# Minibinder design against a cyanophage baseplate Pam3 plug gp18 domain-containing protein

The target is a cyanophage baseplate Pam3 plug gp18 domain-containing protein from Eubacteriales.

Target sequence: MTGYLLPVTGETWQVMTLDLSIGGEPFHAQAELRYLPAADQWFFSLWDHAAGELLVNMIPLICSRGEMNDLLRPFRHLRNGKGAGSLLCLRGTEEPSTRDPAGENLAEFRLLFLDEIPDEN

Starting binder sequence: MKKLKKLFTVSEYDEEYYQVWIKLFSDDEKGPEEILLNFIYENFDEKDILYIDTYYDTVAILVKKEAFIKFLKSKSNIEIIEGDEALVVKMYEN

Backbone model:
């Protein structure tokens, strides 16, 4: 399992590339982060960069509250069941937060992308 | 002044389904998960929902587009705001 700490900034639209191996296959991903003022929420999108294909479209960032809460749970069927990795939103190195990324506070959070699905049993 | 109760973010999942994330704004500090699940099953047939899960005060669903559009047309206490990549729907207290 390899963890990738996403290099977030204060920009309301951020794009970054990830060179991953998921399910034993190369995955050249592009991640996007967007702030939507109307929702006062930050959103995540994931692309297969090589194919130019949108895989995950605009899911809100929700901070884990004591457990590892994988935001990509809805997408585990993708890529023939290999999934698209896992995404965790954590509040720095401190214990659980009841607050999610909103407004200008994104830098208070750590976005961790995992190339495997966290332990479910 | 109208009180915001729920905020929906709607995006395309595929040709048949919308991805909808619904955040609950509740004065009641008890049972946001139960409130959201009851809301979903009161407003949608289970067969129109491909996936449902909860994230604290938020529920995520993959729901048939026609079912979601019918739901929106049935409500009078909503405000729809178009975004670049997603539709934002604000639902207010009646």
């Amino acid at each position: 399992m390899t963890g990738y700490l996403l290099p977030v900034t204060g920009e309301t639209w951020q794009v970054m590339t990830l060179d991953l191996s998921i399910g034993g296959e190369p995955f050249h991903a592009q991640a996007e982060l967007r702030y939507l003022p109307a929702a006062d929420q930050w959103f995540f999108s994931l692309w297969d960069h090589a194919a130019g294909e949108l895989l995950v479209n605009m899911i809100p960032l929700i901070c884990s509250r004591g457990e590892m809460n994988d935001l990509l749970r809805p997408f585990r069927h993708l890529r023939n069941g290999k999934g698209a990795g896992s995404l965790l939103c954590l509040r720095g190195t401190e214990e659980p937060s009841t607050r999610d990324p909103a407004g200008e506070n994104l830098a208070e959070f750590r976005l961790l992308f995992l190339d495997e699905i966290p332990d479910e049993n | 002044m109208k009180k915001l109760k729920k905020l929906f973010t709607v995006s395309e999942y595929d040709e048949e389904y919308y991805q909808v994330w619904i955040k609950l704004f509740s004065d009641d500090e008890k049972g946001p998960e139960e409130i959201l699940l009851n809301f979903i099953y009161e407003n949608f047939d289970e067969k129109d929902i491909l996936y449902i899960d909860t994230y604290y005060d938020t529920v995520a669903i993959l729901v048939k587009k026609e079912a979601f559009i019918k739901f929106l047309k049935s409500k009078s206490n909503i405000e729809i705001i178009e975004g670049d990549e997603a539709l934002v729907v604000k639902m207010y207290e009646n």

Every structure and binding outcome described here is a computed prediction rather than a measurement.

## Trial 1: Y55→S and Y56→E

Owing to Y55→S and Y56→E, the predicted complex weakens sharply relative to the starting design, which remains the current lead. Binder Y55, in strand 3, lies against target I62, N69, L71 and R73, while Y56, in the next loop, covers target I62, S64, R65 and N69. Serine only grazes the target, and glutamate keeps R65 and pairs with target R99. The new salt bridge apparently cannot replace the lost aromatic surface, though the mutations are not separated here.

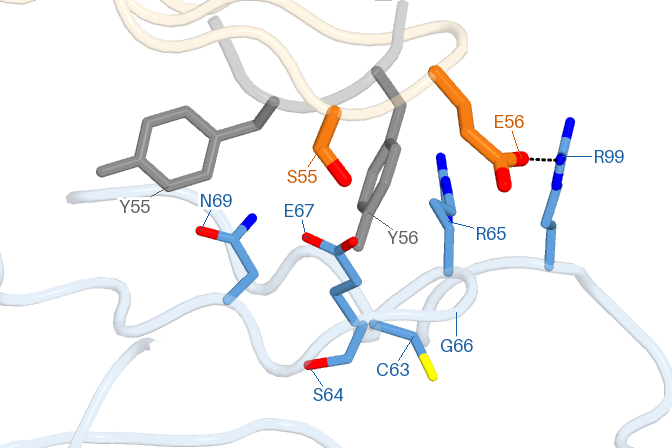
Y55→S and Y56→E near target R65, N69 and R99, with old side chains gray, new ones orange and target residues blue. Here and below, any dashes link polar atoms that lie close in one sampled model; the discussion ignores those that don't recur across predictions.

## Trial 2: Y51→M and A86→T

With Y51→M and A86→T, the binder is expected to bind about as strongly as the current lead, and neither is kept. Methionine in strand 3 preserves the tyrosine's contact with target P74, suggesting that a ring is optional there. In strand 6, threonine touches target L36 where alanine touched M58, trading one nonpolar neighbor for another.

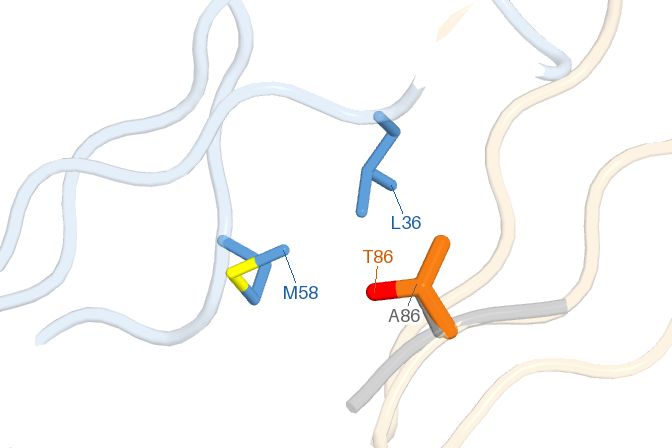
A86→T beside target L36 and M58.

## Trial 3: D53→E

The predicted affinity conferred by D53→E trails that of the current lead. Both acids form a salt bridge from strand 3 to target R73, and the longer glutamate also rests against it. However, the backbone hydrogen bonds from binder T54 to target R73 and from binder E12 to target N57 disappear. The extra length may nudge the surrounding backbone out of position.

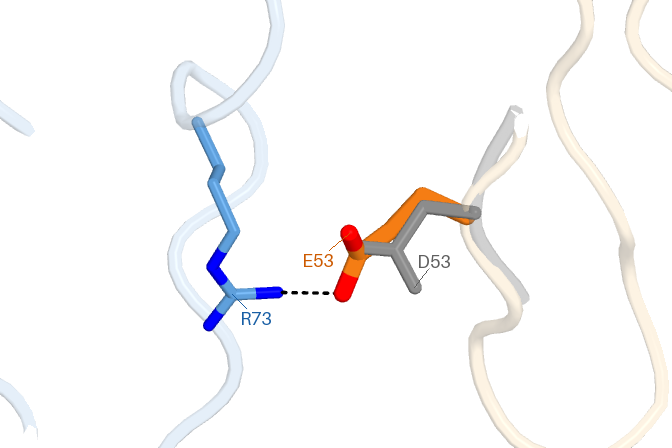
D53→E beside target R73.

## Trial 4: T9→E and Q19→M

After T9→E and Q19→M, the binder is predicted to bind much more loosely. In strand 1, T9 touches target F43; glutamate extends that contact to target Q41 and P60, putting a charge on a largely nonpolar surface. In strand 2, methionine gives up the hydrogen bond from Q19 to the target N57 backbone and meets target P74 and F75. Either mutation could be responsible, and both are dropped.

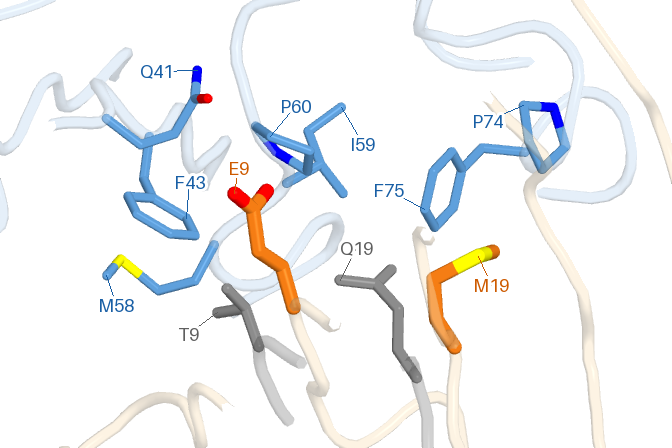
T9→E and Q19→M among target Q41, F43, P60, P74 and F75.

## Trial 5: Y55→S

The status of Y55→S alone is a predicted affinity far below the current lead's. Serine hydrogen-bonds to target N69 but no longer reaches target I62, L71 or R73, and binder T54 loses its backbone bond to R73. This mutation is therefore enough to produce a loss like that of trial 1. The site appears to need a large nonpolar surface more than a hydroxyl.

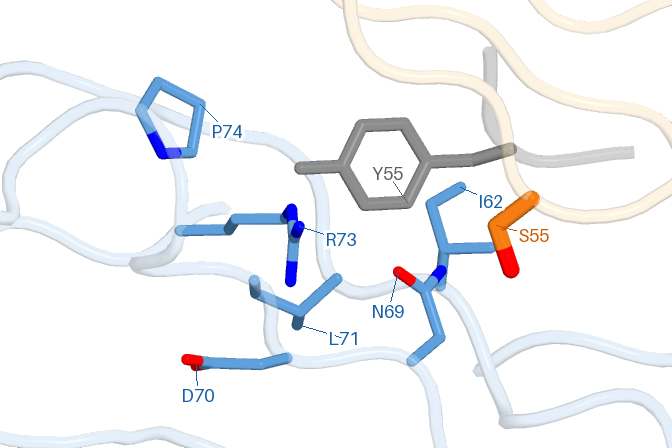
Y55→S among target I62, N69, L71 and R73.

## Trial 6: E85→D and A86→L

With E85→D and A86→L, the modelled complex holds about as before, and the current lead stands. Loop residue E85 lies along target R34 and M58, whereas aspartate forms a salt bridge with R34. Leucine keeps alanine's contact with target M58 and adds F43. Binder E12 loses its backbone bond to target N57, so that loss alone need not signal a weaker design.

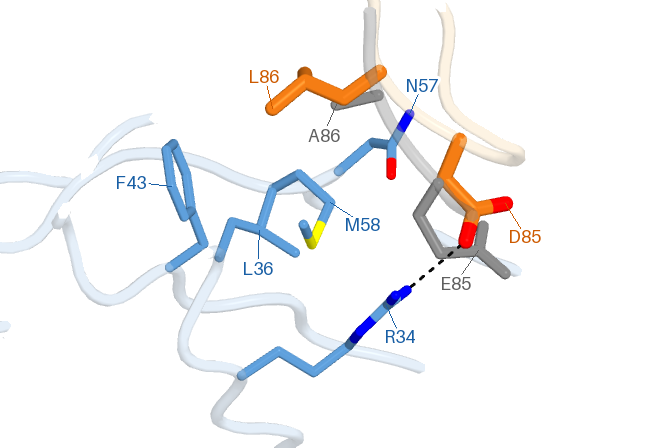
E85→D and A86→L near target R34, F43 and M58.

## Trial 7: V88→F

If the binder carries V88→F, it is predicted to bind far less strongly. V88, in strand 6, sits against A38 and A39 in a short target helix. Phenylalanine keeps A39 and reaches target L36 and F43, but distant contacts fail, including binder Y56 with target I62. The ring probably props apart surfaces that valine lets meet.

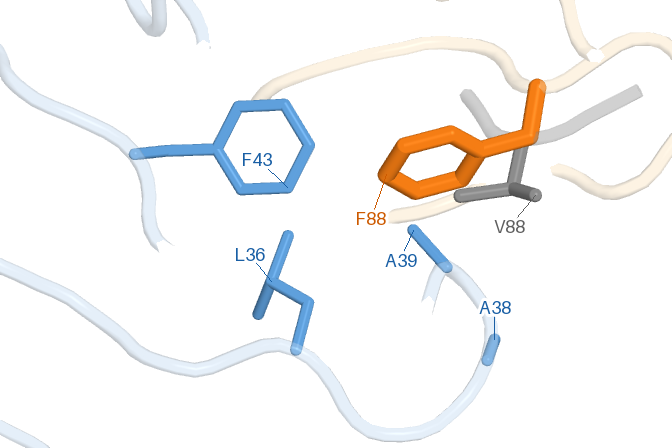
V88→F among target L36, A38, A39 and F43.

## Trial 8: Y55→F

The predicted affinity conferred by Y55→F exceeds that of the current lead, and the mutation is carried forward. The ring still meets target I62, L71 and R73, but exchanges N69 for P74. Without its hydroxyl, it may settle more comfortably among these nonpolar groups, even though binder Y56 loses a hydrogen bond to target N69. Together with the serine result, this points to the ring as the useful part.

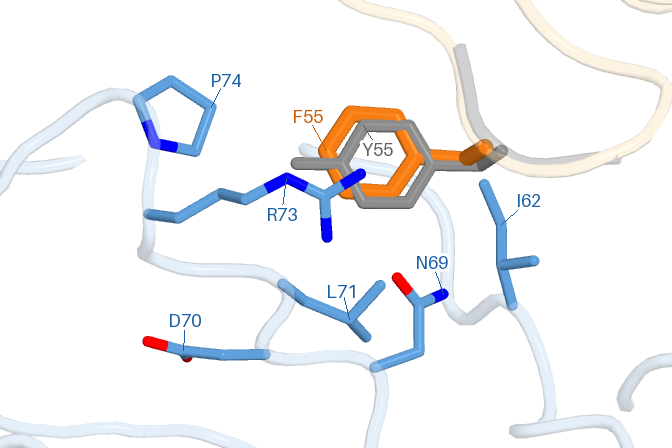
Y55→F among target I62, N69, L71, R73 and P74.

## Trial 9: L7→W

After L7→W, the binder is expected to bind far more loosely than the current lead. Leucine in strand 1 touches target A39, and tryptophan adds target A38 and F43. Meanwhile, binder S11, E12 and Q19 all lose their hydrogen bonds to target N57. As at position 88, a bulky ring beside this helix seems to displace the rest of the sheet.

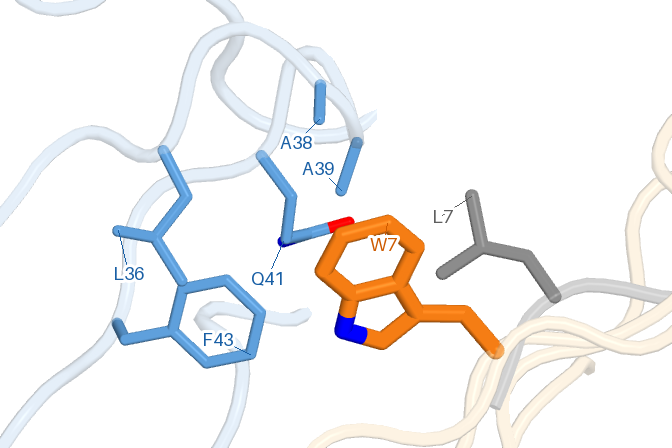
L7→W near target A38, A39 and F43.

## Trial 10: W21→V and D57→N

The status of W21→V with D57→N is a greatly diminished predicted affinity. W21, in strand 2, spans target I59, P60 and I62, while valine reaches only P60. Asparagine in the binder's loop removes a possible repulsion from target D100, but also the salt bridge with target R65. The binder shifts position, and its F55 leaves target I62. Lost hydrophobic bulk is a plausible cause, although the charge change may contribute.

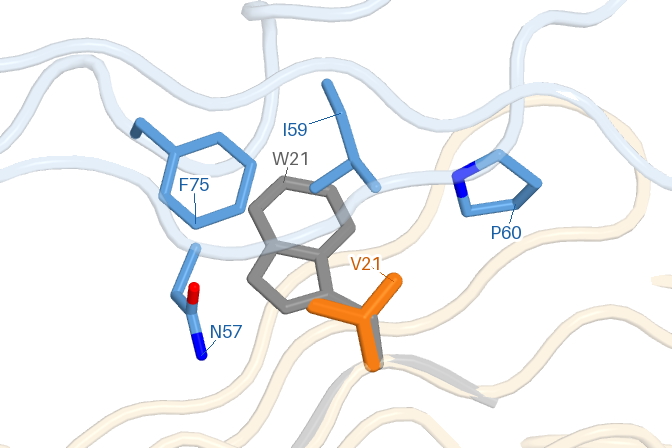
W21→V near target N57, I59, P60 and F75, with the old binder laid onto the new pose.

## Trial 11: T9→K

Owing to T9→K, the predicted complex weakens severely. The binder can no longer be placed reliably, so there are no new contacts to interpret. Threonine sits against target F43, and a long, charged lysine may not fit there. That reading is consistent with the glutamate in trial 4.

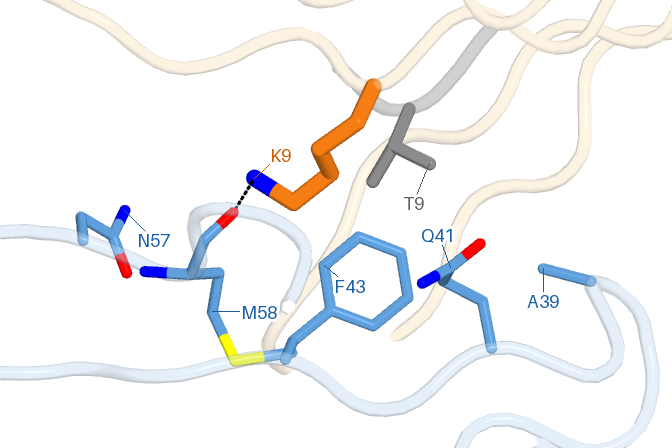
T9→K with target Q41, F43 and M58.

## Trial 12: K90→V

With K90→V, the binder is expected to bind much less strongly. K90, in strand 6, hydrogen-bonds to the backbone of target A38. Valine is short, has no side-chain donor and makes no lasting contact. The binder's hydrogen bonds to target N57 also vanish, suggesting that position 90 helps hold the whole sheet in place.

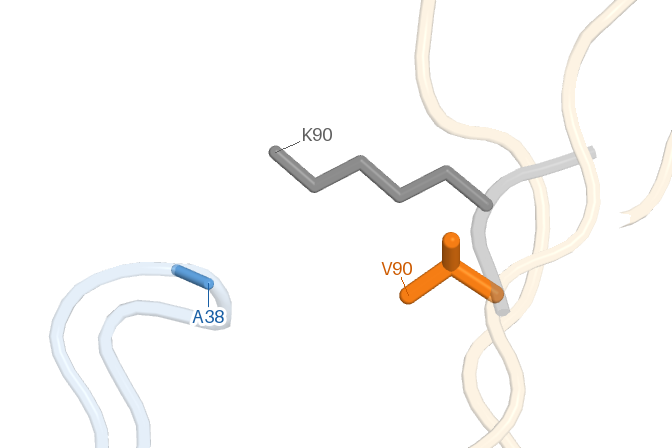
K90→V beside target A38.

## Trial 13: E85→R

The predicted affinity conferred by E85→R roughly equals that of the current lead, which is unchanged. Glutamate here pairs with target R34. Arginine instead pairs with target E32, hydrogen-bonds to target S45 and N57, and lies against W47 and M58. It also brings positive charge near R34, which now pairs with binder D84. These effects may cancel, leaving this loop position tolerant of either charge.

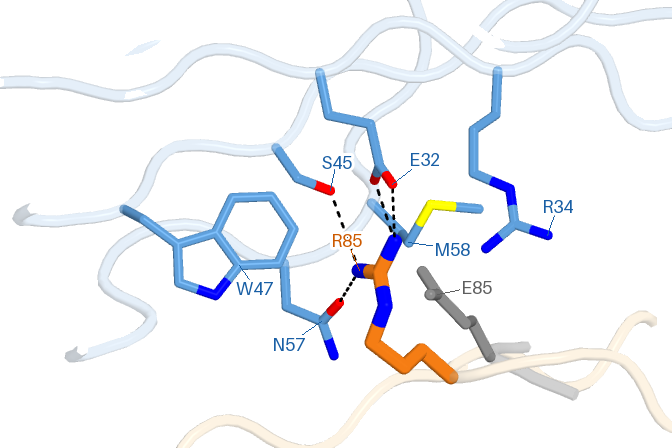
E85→R among target E32, R34, S45, W47, N57 and M58.

## Trial 14: G83→E

After G83→E, the binder is predicted to bind more tightly, and this design becomes the current lead. Glycine in strand 5 makes no stable contact. Glutamate lies against target L36 and A38 and hydrogen-bonds to the A38 backbone, while binder D84 takes over from E85 in pairing with target R34. Exposed backbone NH groups at the start of a helix suit a carboxylate, which may explain the gain.

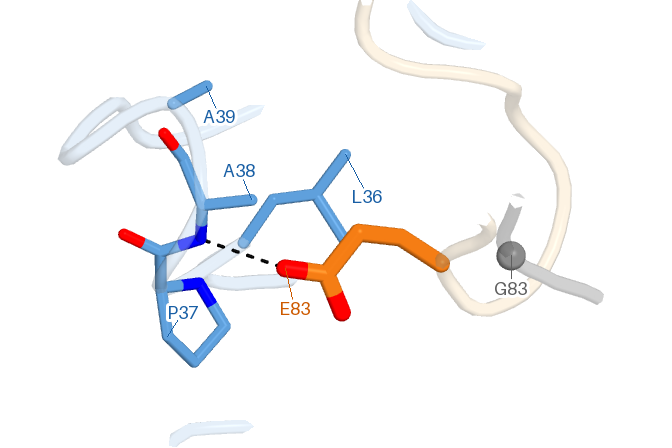
G83→E beside target L36, P37, A38 and A39.

## Trial 15: L7→Q and A60→M

The status of L7→Q with A60→M is an improved predicted affinity over the current lead, and both are carried forward. Glutamine retains leucine's contact with target A39 and adds hydrogen bonds to its backbone and to target Q41, without tryptophan's bulk. In binder strand 4, methionine reaches target P74, where alanine has no steady partner. Both changes look chemically suitable, but neither is tested alone.

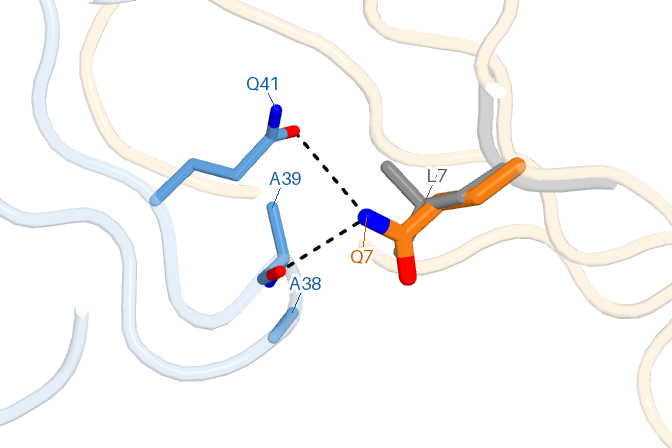
L7→Q near target A38, A39 and Q41.

## Trial 16: V88→A

Owing to V88→A, the modelled complex weakens greatly. Alanine loses valine's hold on target A38 and A39, and binder Y56 slips off target I62. A new salt bridge from binder K23 to target D100 does not make up for this. Since phenylalanine also fares poorly, position 88 appears to need a closely matched size.

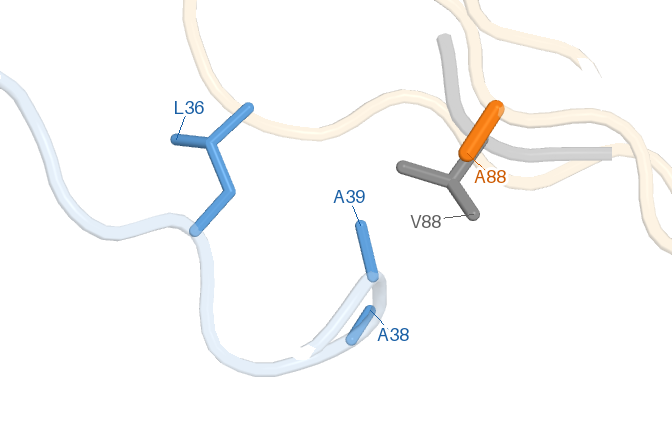
V88→A beside target L36, A38 and A39.

## Trial 17: D53→E and K90→Y

With D53→E and K90→Y, the binder is expected to bind about as strongly as the current lead, and neither is adopted. Glutamate preserves the salt bridge to target R73. Tyrosine keeps the hydrogen bond to the target A38 backbone and also leans on that residue. Tyrosine might offset the penalty seen in trial 3, or the intervening mutations might make glutamate acceptable; this pairing cannot tell which.

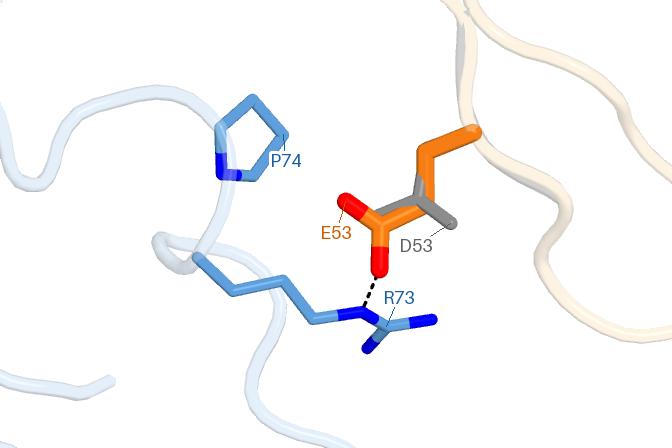
D53→E near target R73 and P74.

## Trial 18: K90→R

The predicted affinity conferred by K90→R about matches that of the current lead, so lysine stays. Arginine makes the same hydrogen bond to the target A38 backbone. Lysine, arginine and tyrosine can all reach and donate this bond, whereas valine cannot, suggesting that a long donor matters more than positive charge.

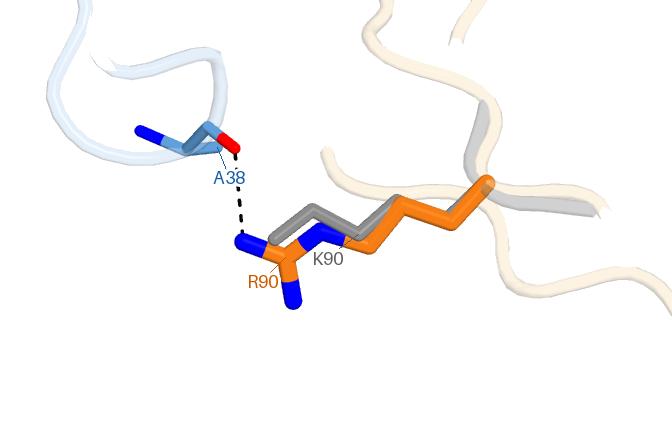
K90→R beside target A38.

## Trial 19: Q19→W and V88→L

After Q19→W and V88→L, the binder is predicted to bind more loosely, and both are dropped. Tryptophan trades glutamine's hydrogen bonds to the backbone of target N57 and M58 for contact with target F75. Leucine keeps target A38 and A39 and adds L36. Lost polar anchoring or crowding at position 88 could each account for the decline.

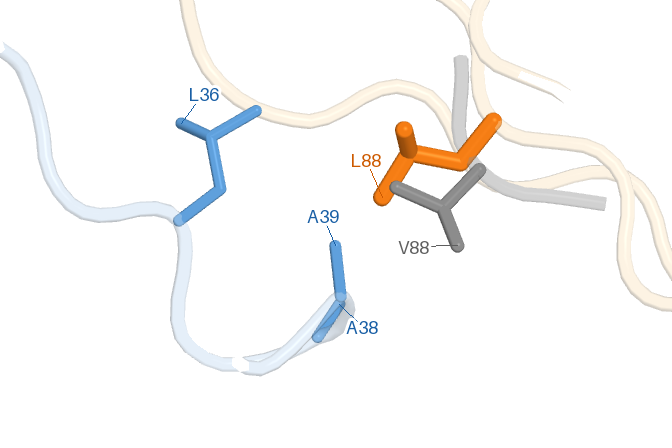
V88→L beside target L36, A38 and A39.

## The final design

The best design overall comes from trial 15 and carries L7→Q, Y55→F, A60→M and G83→E. It is predicted to bind far better than the starting design, with a confidently modelled interface.

Final binder sequence: MKKLKKQFTVSEYDEEYYQVWIKLFSDDEKGPEEILLNFIYENFDEKDILYIDTFYDTVMILVKKEAFIKFLKSKSNIEIIEEDEALVVKMYEN

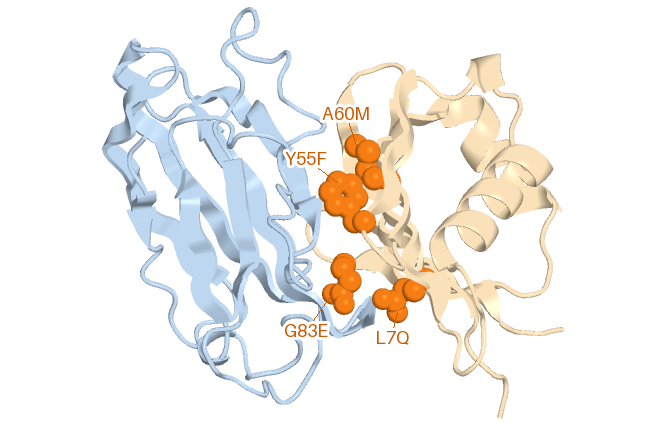
The whole final complex, with the target pale blue, the binder pale orange and side chains that differ from the start shown as orange spheres.

## What this target wants from a binder

On the surface running from target I59 to P74, the predictions favor large hydrophobic side chains. Phenylalanine at binder position 55 is preferred to tyrosine and strongly preferred to serine. W21 and Y56 are worth keeping, although each is replaced only alongside another mutation. Binder D53 and D57 supply acidic partners for target R73 and R65.

Around the target helix at A38 and A39, the predictions favor a close fit and hydrogen bonds to the backbone: valine at binder position 88, glutamate at 83 and a long donor at 90. Glutamine at 7 is favored together with methionine at 60, which reaches target P74. Between these regions, the preferred designs keep a small, uncharged T9 against target F43 and a polar Q19 at the backbone of target N57 and M58.

Binder positions 51, 85 and 86 appear more forgiving. The changes to avoid are bulky rings at 7 or 88, alanine at 88, charge at 9, a small side chain at 55 and loss of the donor at 90. Added local contacts are a poor guide to predicted affinity when they come at the expense of the fit elsewhere.